Substitutions in a minibinder against a short-chain dehydrogenase/reductase

The starting design was a 65-residue, three-helix minibinder set against a loop-rich site on a short-chain dehydrogenase/reductase (SDR) from Agaricomycetes. All structures and binding outcomes here were predicted by computer, not measured.

Target sequence: MPAAIFVIGAGPQIANAVATLFVKQAGFSVGLSSRSATNLERYKSLLPEGTKVATAVADANDPASCVRALEHLKSTLGPPSAILYNASSLSLGKKPILEYKPEDMEKHLRTSAVSGFTVLQWGVNNVVKDEEGRSALLVTGGGLSFQPRDGLSGLAAGKASLLNICKAFRVECPQIHVATVIVKGFVDKGDPYYASSVIAEEYWKLYAQKEDEWVFEVVH

Starting binder: MSEREELRILIEAVRKFEDYTDNEEAKEEAKELIRRYEEAGDDPEKRKELLKEAKDAVEIIEYAH

Modelled complex:
Amino acid sequence: MPAAIFVIGAGPQIANAVATLFVKQAGFSVGLSSRSATNLERYKSLLPEGTKVATAVADANDPASCVRALEHLKSTLGPPSAILYNASSLSLGKKPILEYKPEDMEKHLRTSAVSGFTVLQWGVNNVVKDEEGRSALLVTGGGLSFQPRDGLSGLAAGKASLLNICKAFRVECPQIHVATVIVKGFVDKGDPYYASSVIAEEYWKLYAQKEDEWVFEVVH
Amino acid sequence: MSEREELRILIEAVRKFEDYTDNEEAKEEAKELIRRYEEAGDDPEKRKELLKEAKDAVEIIEYAH
């Protein structure tokens, strides 16, 4: 039975590159989740031919929907050995911090912090080791996890909260490999260091670590 | 590069993002920016505002993950 990777926050760049690499490295089956069934079919078609793939719609701003998606993927593919939380509350407009309403801030925190927490908690209770004894809960972060940027304070608050939540899981659940990849550059924009295929290697390296080599955080 | 050509290139990046993103709020924002670009024609004040907004959008698309 091949190991499975479940992705919450599927997308055509980092998330798809990570799933592809897990397939190529170890024949993983892939569970993909995002808000759009149409986009999920597109992401499925980008995976290596012959890959066993399941999809489930979830809204990362709705933690309960993330659990339902994970349960559906598990019922189809069996329990995962890896989970990637890659969702974010991205908005294309900058908003001055004094123009935020409480509900704007709540939305950012719900997507990144509450749903990220919910997925990690589910993961601790559901991941299984693969044939090589490996399992991991992997989270994508970025520069906003450490430092806000003008006009992006809501997203930054969510990312910072998510990073701290990952640390809490490391402290309280040290038997589970919880790790994060912090991506600080422009993905797939010409710099080979930030090609999504290259970034994906960080996720595989974290997953493949033996327990005595586990590290929490990689800054790419 | 002219501002006209720069805006065109930035809007093409926004179109690609709109097509692939599964982030509902960002997708609607991308659609609205594209719509405004198509409606602006040659109006220099609208194009100047769009250039600023498109630069911000592309920066966000490329940076925030």

Binder F17, A26 and I60 gathered around target L92, with F17 and I60 also reaching its neighbour L90. Acidic binder residues paired with target R35, R42 and K94, among others, and binder Y63 lay against target L144, R149 and F186. Every substitution below was made in the binder.

1. The first round was Y20->N/H65->N. Y20, in helix 1, had rested on target P12, while the terminal H65 touched target V187 and hydrogen-bonded through its backbone to K159. Afterwards, the binder showed a predicted gain in affinity over the start. N20 met target V187 and bonded to the K189 backbone, and N65 kept the K159 bond while touching V183. Binder D22 also settled against target G11 and Q13, so a wider reseating may have helped. Both substitutions were carried forward.

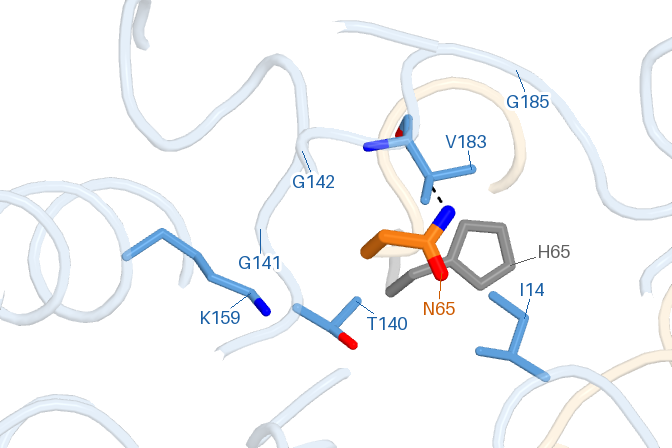
H65->N near target K159, V183 and G185, with the old side chain gray, the new one orange and target residues blue. Each close-up shows one of several predicted models, with close polar atoms joined by dashes; a bond that most other predictions lack is treated as absent in the text.

2. Next came D22->T/E24->D. Loop residue D22 had hydrogen-bonded to target N86 and the backbone of Q13, I14 and A15, and E24, in helix 2, to target S34, N39 and Y43. What came of it was a large decline in predicted binding. T22 only leaned on target Y43, and D24 scarcely reached R35. Both polar networks were gone, which probably explained the drop.

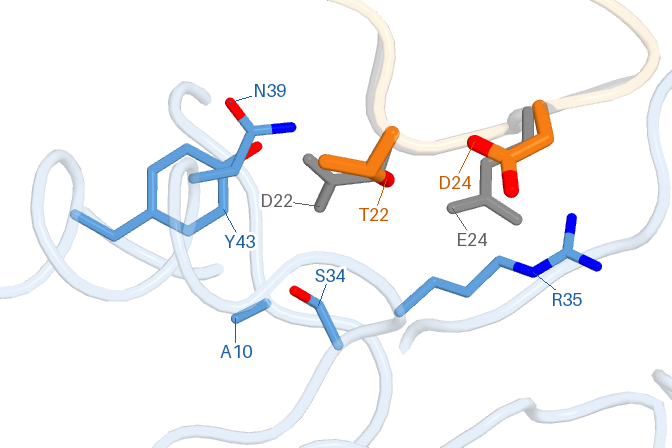
D22->T/E24->D near target S34, R35, N39 and Y43, with the old binder laid onto the new pose.

3. E62->G/Y63->E changed helix 3, where E62 had grazed target K184 and G185, and Y63 had sat against target L144, R149 and L152, hydrogen-bonding to the arginine. The model expected binding to fall. G62 made no lasting contact, and E63 formed a salt bridge with target R149 but left both leucines. A charge pair may have been a poor trade for the ring, though glycine can also weaken a helix.

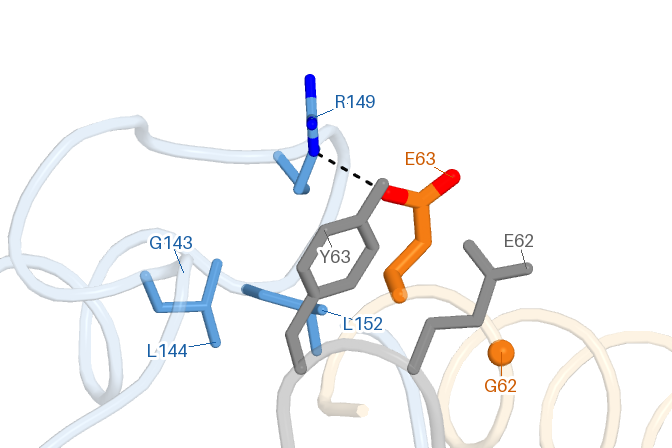
E62->G/Y63->E with target L144, R149 and L152.

4. F17->L/D56->V replaced a ring touching target L90, L92 and F186 and an aspartate lying against target K94. The binder lost predicted affinity relative to the best design so far. L17 reached only target L92, while V56 touched G93 and K94. Thinner hydrophobic coverage or the removal of an acid beside a lysine could have been responsible.

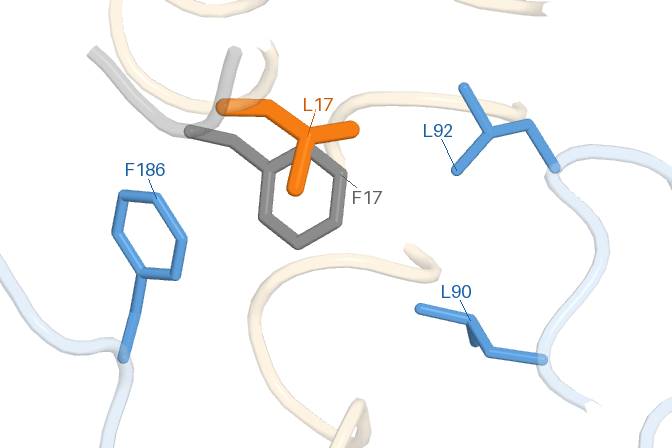
F17->L with target L90, L92 and F186.

5. F17->I/A57->V exchanged the same ring along with a helix 3 alanine that had just brushed target L92. The result was no real shift in predicted binding, and the pair was not kept. I17 held target F186 and V57 pressed on L92, so the two may have shared the ring's former job.

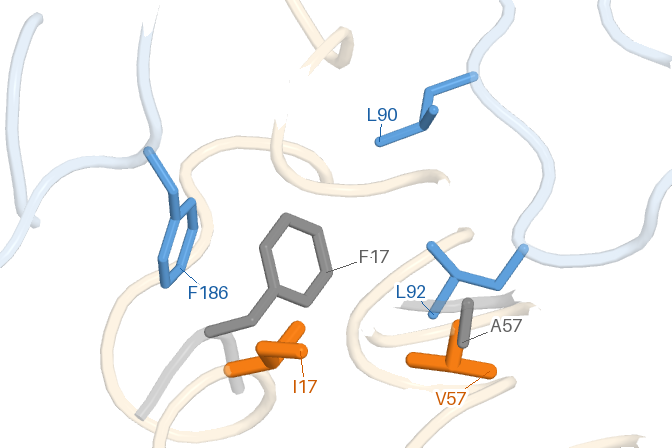
F17->I/A57->V beside target L90, L92 and F186.

6. F17->H/D19->V again altered the ring on the hydrophobic patch, plus an aspartate at the fringe of target Q13 and K189. Binding was expected to fall. H17 retained target L92 and F186 but not L90, and V19 stayed peripheral. The more polar histidine plausibly suited this greasy surface less well, although its effect was not isolated.

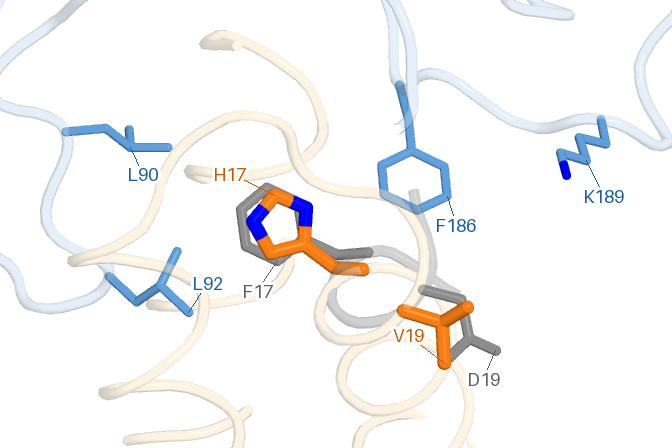
F17->H/D19->V with target L90, L92, F186 and K189.

7. In A26->V/Y63->D, the helix 2 alanine had sat on target L90, and the tyrosine had spanned target L144, R149 and L152. The binder showed a large loss in computed affinity. D63 touched only target R149. V26 added target L92, but binder F17 and N23 came off L90, suggesting crowding on top of the lost tyrosine packing.

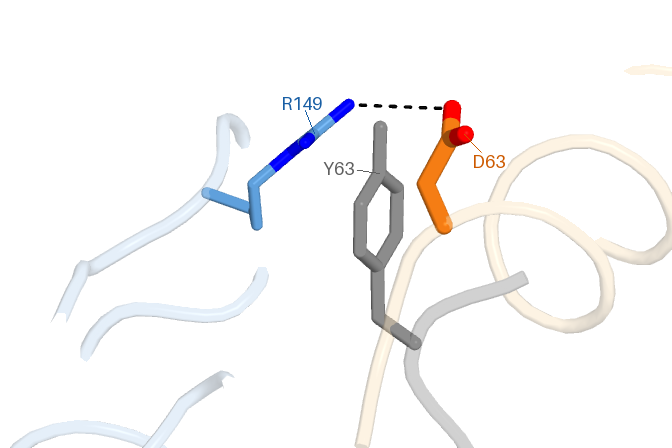
Y63->D beside target R149, with the old binder overlaid on the new pose.

8. N20->R/Y63->D combined that tyrosine substitution with a change to the asparagine contacting target V187 and K189. This brought a decline in modelled binding. R20 moved to target Q13 and D188, and binder K16 lost its salt bridge to D188, perhaps through competition. D63 paired with target R149 but again left the leucines it had covered as a tyrosine.

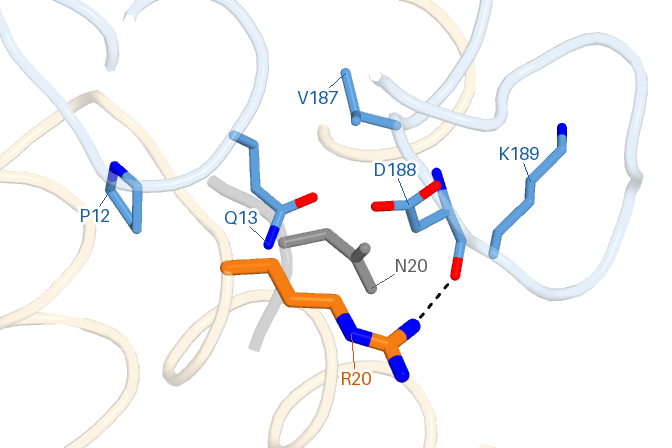
N20->R among target Q13, V187, D188 and K189.

9. E24->Y/N65->I replaced the glutamate bonded to target S34, N39 and Y43 and the terminal residue held at target K159 and V183. Here the model expected binding to fall. Y24 rested on target R35 and I65 on G185 and F186. The new packing apparently did not repay the hydrogen bonds lost at both positions.

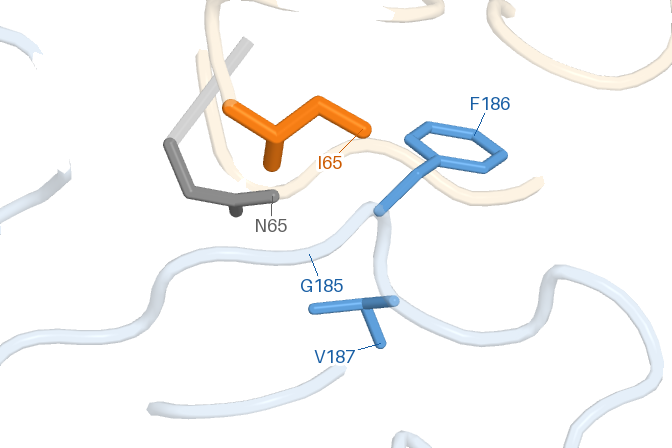
N65->I near target G185, F186 and V187, with the old binder laid onto the new pose.

10. Before N20->D/Y63->K, N20 had bonded to the target K189 backbone and Y63 had covered target R149 and the nearby leucines. Afterwards, predicted affinity was below that of the best design so far. D20 gained a salt bridge to target K189, while K63 contacted only R149. Lost packing and a positive charge beside an arginine were likely costs.

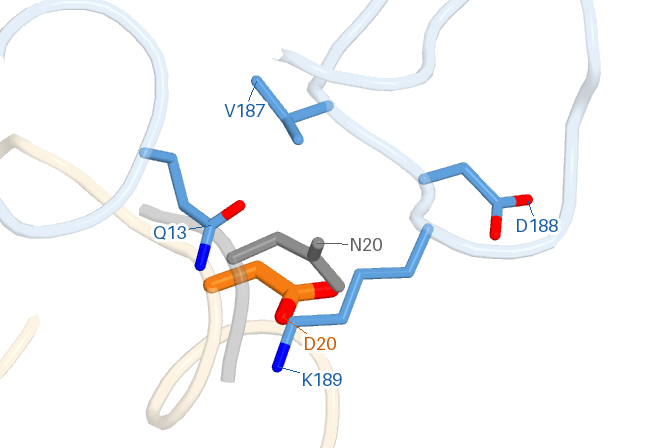
N20->D with target Q13, V187, D188 and K189.

11. N20->T/E24->D changed the residue on target V187 and K189 and the one bonded to target S34, N39 and Y43. What followed was a steep decline in predicted binding. Both new side chains made only glancing contact, and binder D22 slipped from target G11 and the Q13 backbone. As in round 2, aspartate at 24 kept the charge but seemed too short to make glutamate's hydrogen bonds.

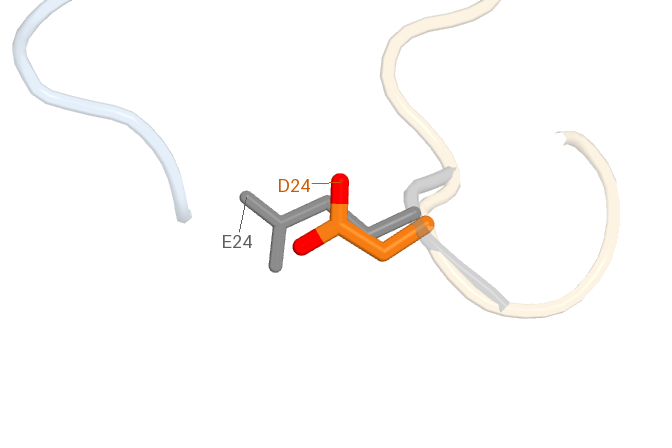
E24->D, with the old binder overlaid on the new pose and no target residue near enough to draw.

12. For A26->Y/N65->L, the old contacts were target L90 for the alanine and target K159 and V183 for the asparagine. Binding was expected to fall sharply. Y26 touched target L90 as binder F17 and N23 lost it, and L65 left target K159 for L90 and F186. Bulk at 26 may again have displaced its neighbours.

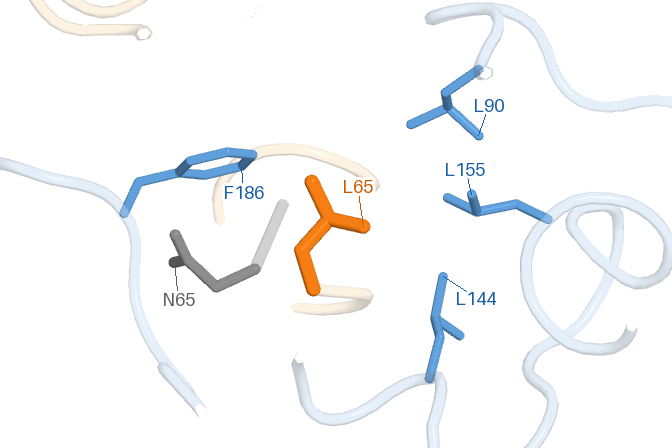
N65->L with target L90, L144, L155 and F186, the old binder laid onto the new pose.

13. A26->E/K27->D altered the alanine on target L90 and a lysine close to the like charge of target R42. The binder showed a large predicted loss in affinity. D27 found no steady partner, and E26 lay against target L90 and L92, with binder F17 and N23 once more off L90. A larger, charged side chain probably fitted poorly among these leucines.

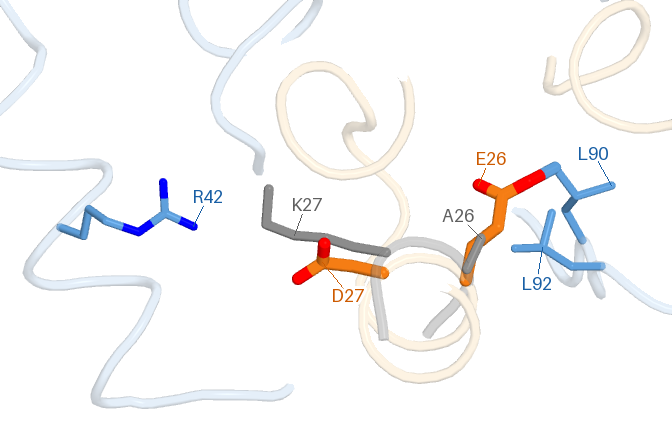
A26->E/K27->D with target R42, L90 and L92.

14. K27->Q/I61->V neutralised the lysine near target R42 and shortened a helix 3 residue resting on target F186. It gave essentially no shift in computed binding and was not kept. Q27 skimmed target N39, and V61 still reached F186. Binder F17 lost target L90 here too, so that loss alone was unlikely to explain the drops with larger residues at 26.

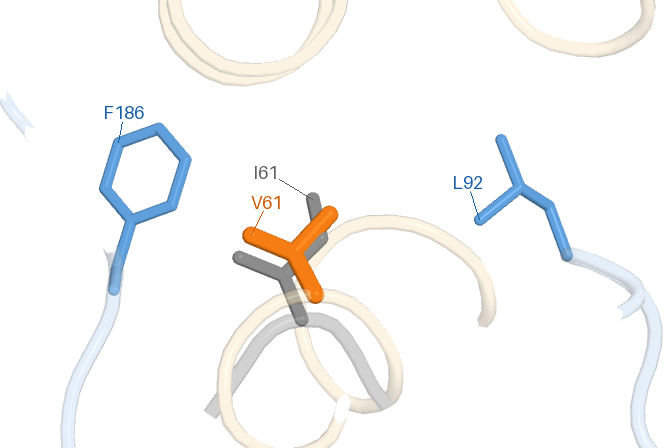
I61->V beside target L92 and F186.

15. E25->D/K27->R changed two helix 2 residues, one salt-bridged to target R35 and the other near target R42. The model expected binding to rise, and both were kept. D25 preserved the bridge, while R27 added a hydrogen bond to target Y43 despite remaining near R42. That bond may have helped, but some packing was lost elsewhere, and the contacts did not settle the cause.

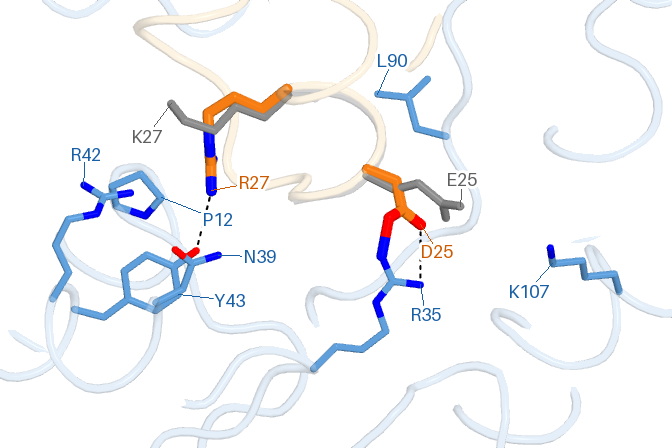
E25->D/K27->R with target R35, N39, R42 and Y43.

The best design overall carried Y20->N/E25->D/K27->R/H65->N, and its predicted binding was far better than the start's.

Final binder: MSEREELRILIEAVRKFEDNTDNEDAREEAKELIRRYEEAGDDPEKRKELLKEAKDAVEIIEYAN

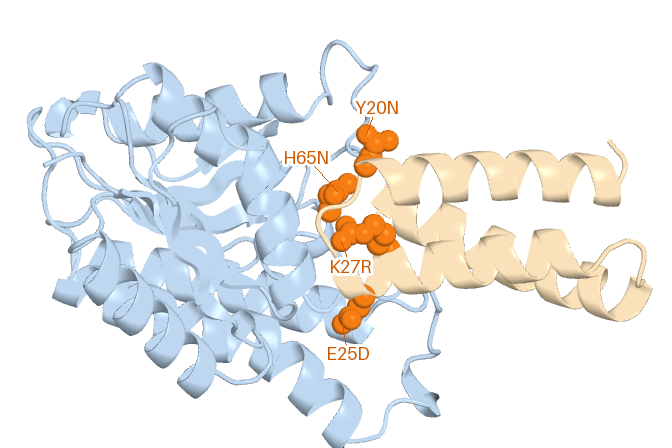
The final complex, with the target pale blue, the binder pale orange and side chains that differ from the start as orange spheres.

Because substitutions came in pairs, the preference at any one position remained an inference. The predictions favored a polar anchor of well-matched length: binder D22 against the target backbone at Q13 to A15, binder N23 at target S88, and a full-length glutamate at 24 reaching target S34, N39 and Y43. Around it, they favored binder K16 by target D188, an acid at 25 by target R35 and arginine at 27 by target Y43. Asparagines at binder 20 and 65 fared best among the residues tried, though neither kept a clear contact in the final complex.

On the hydrophobic side, the predictions favored covering target L90, L92 and F186 with nonpolar residues at binder 17, 57, 60 and 61, keeping a small alanine at 26, and laying tyrosine 63 across target R149 and L152. They disfavored designs with bulk at 26, charge at 63, a greasy residue at 65, or replacements for binder D22 and E24, even one that preserved the charge.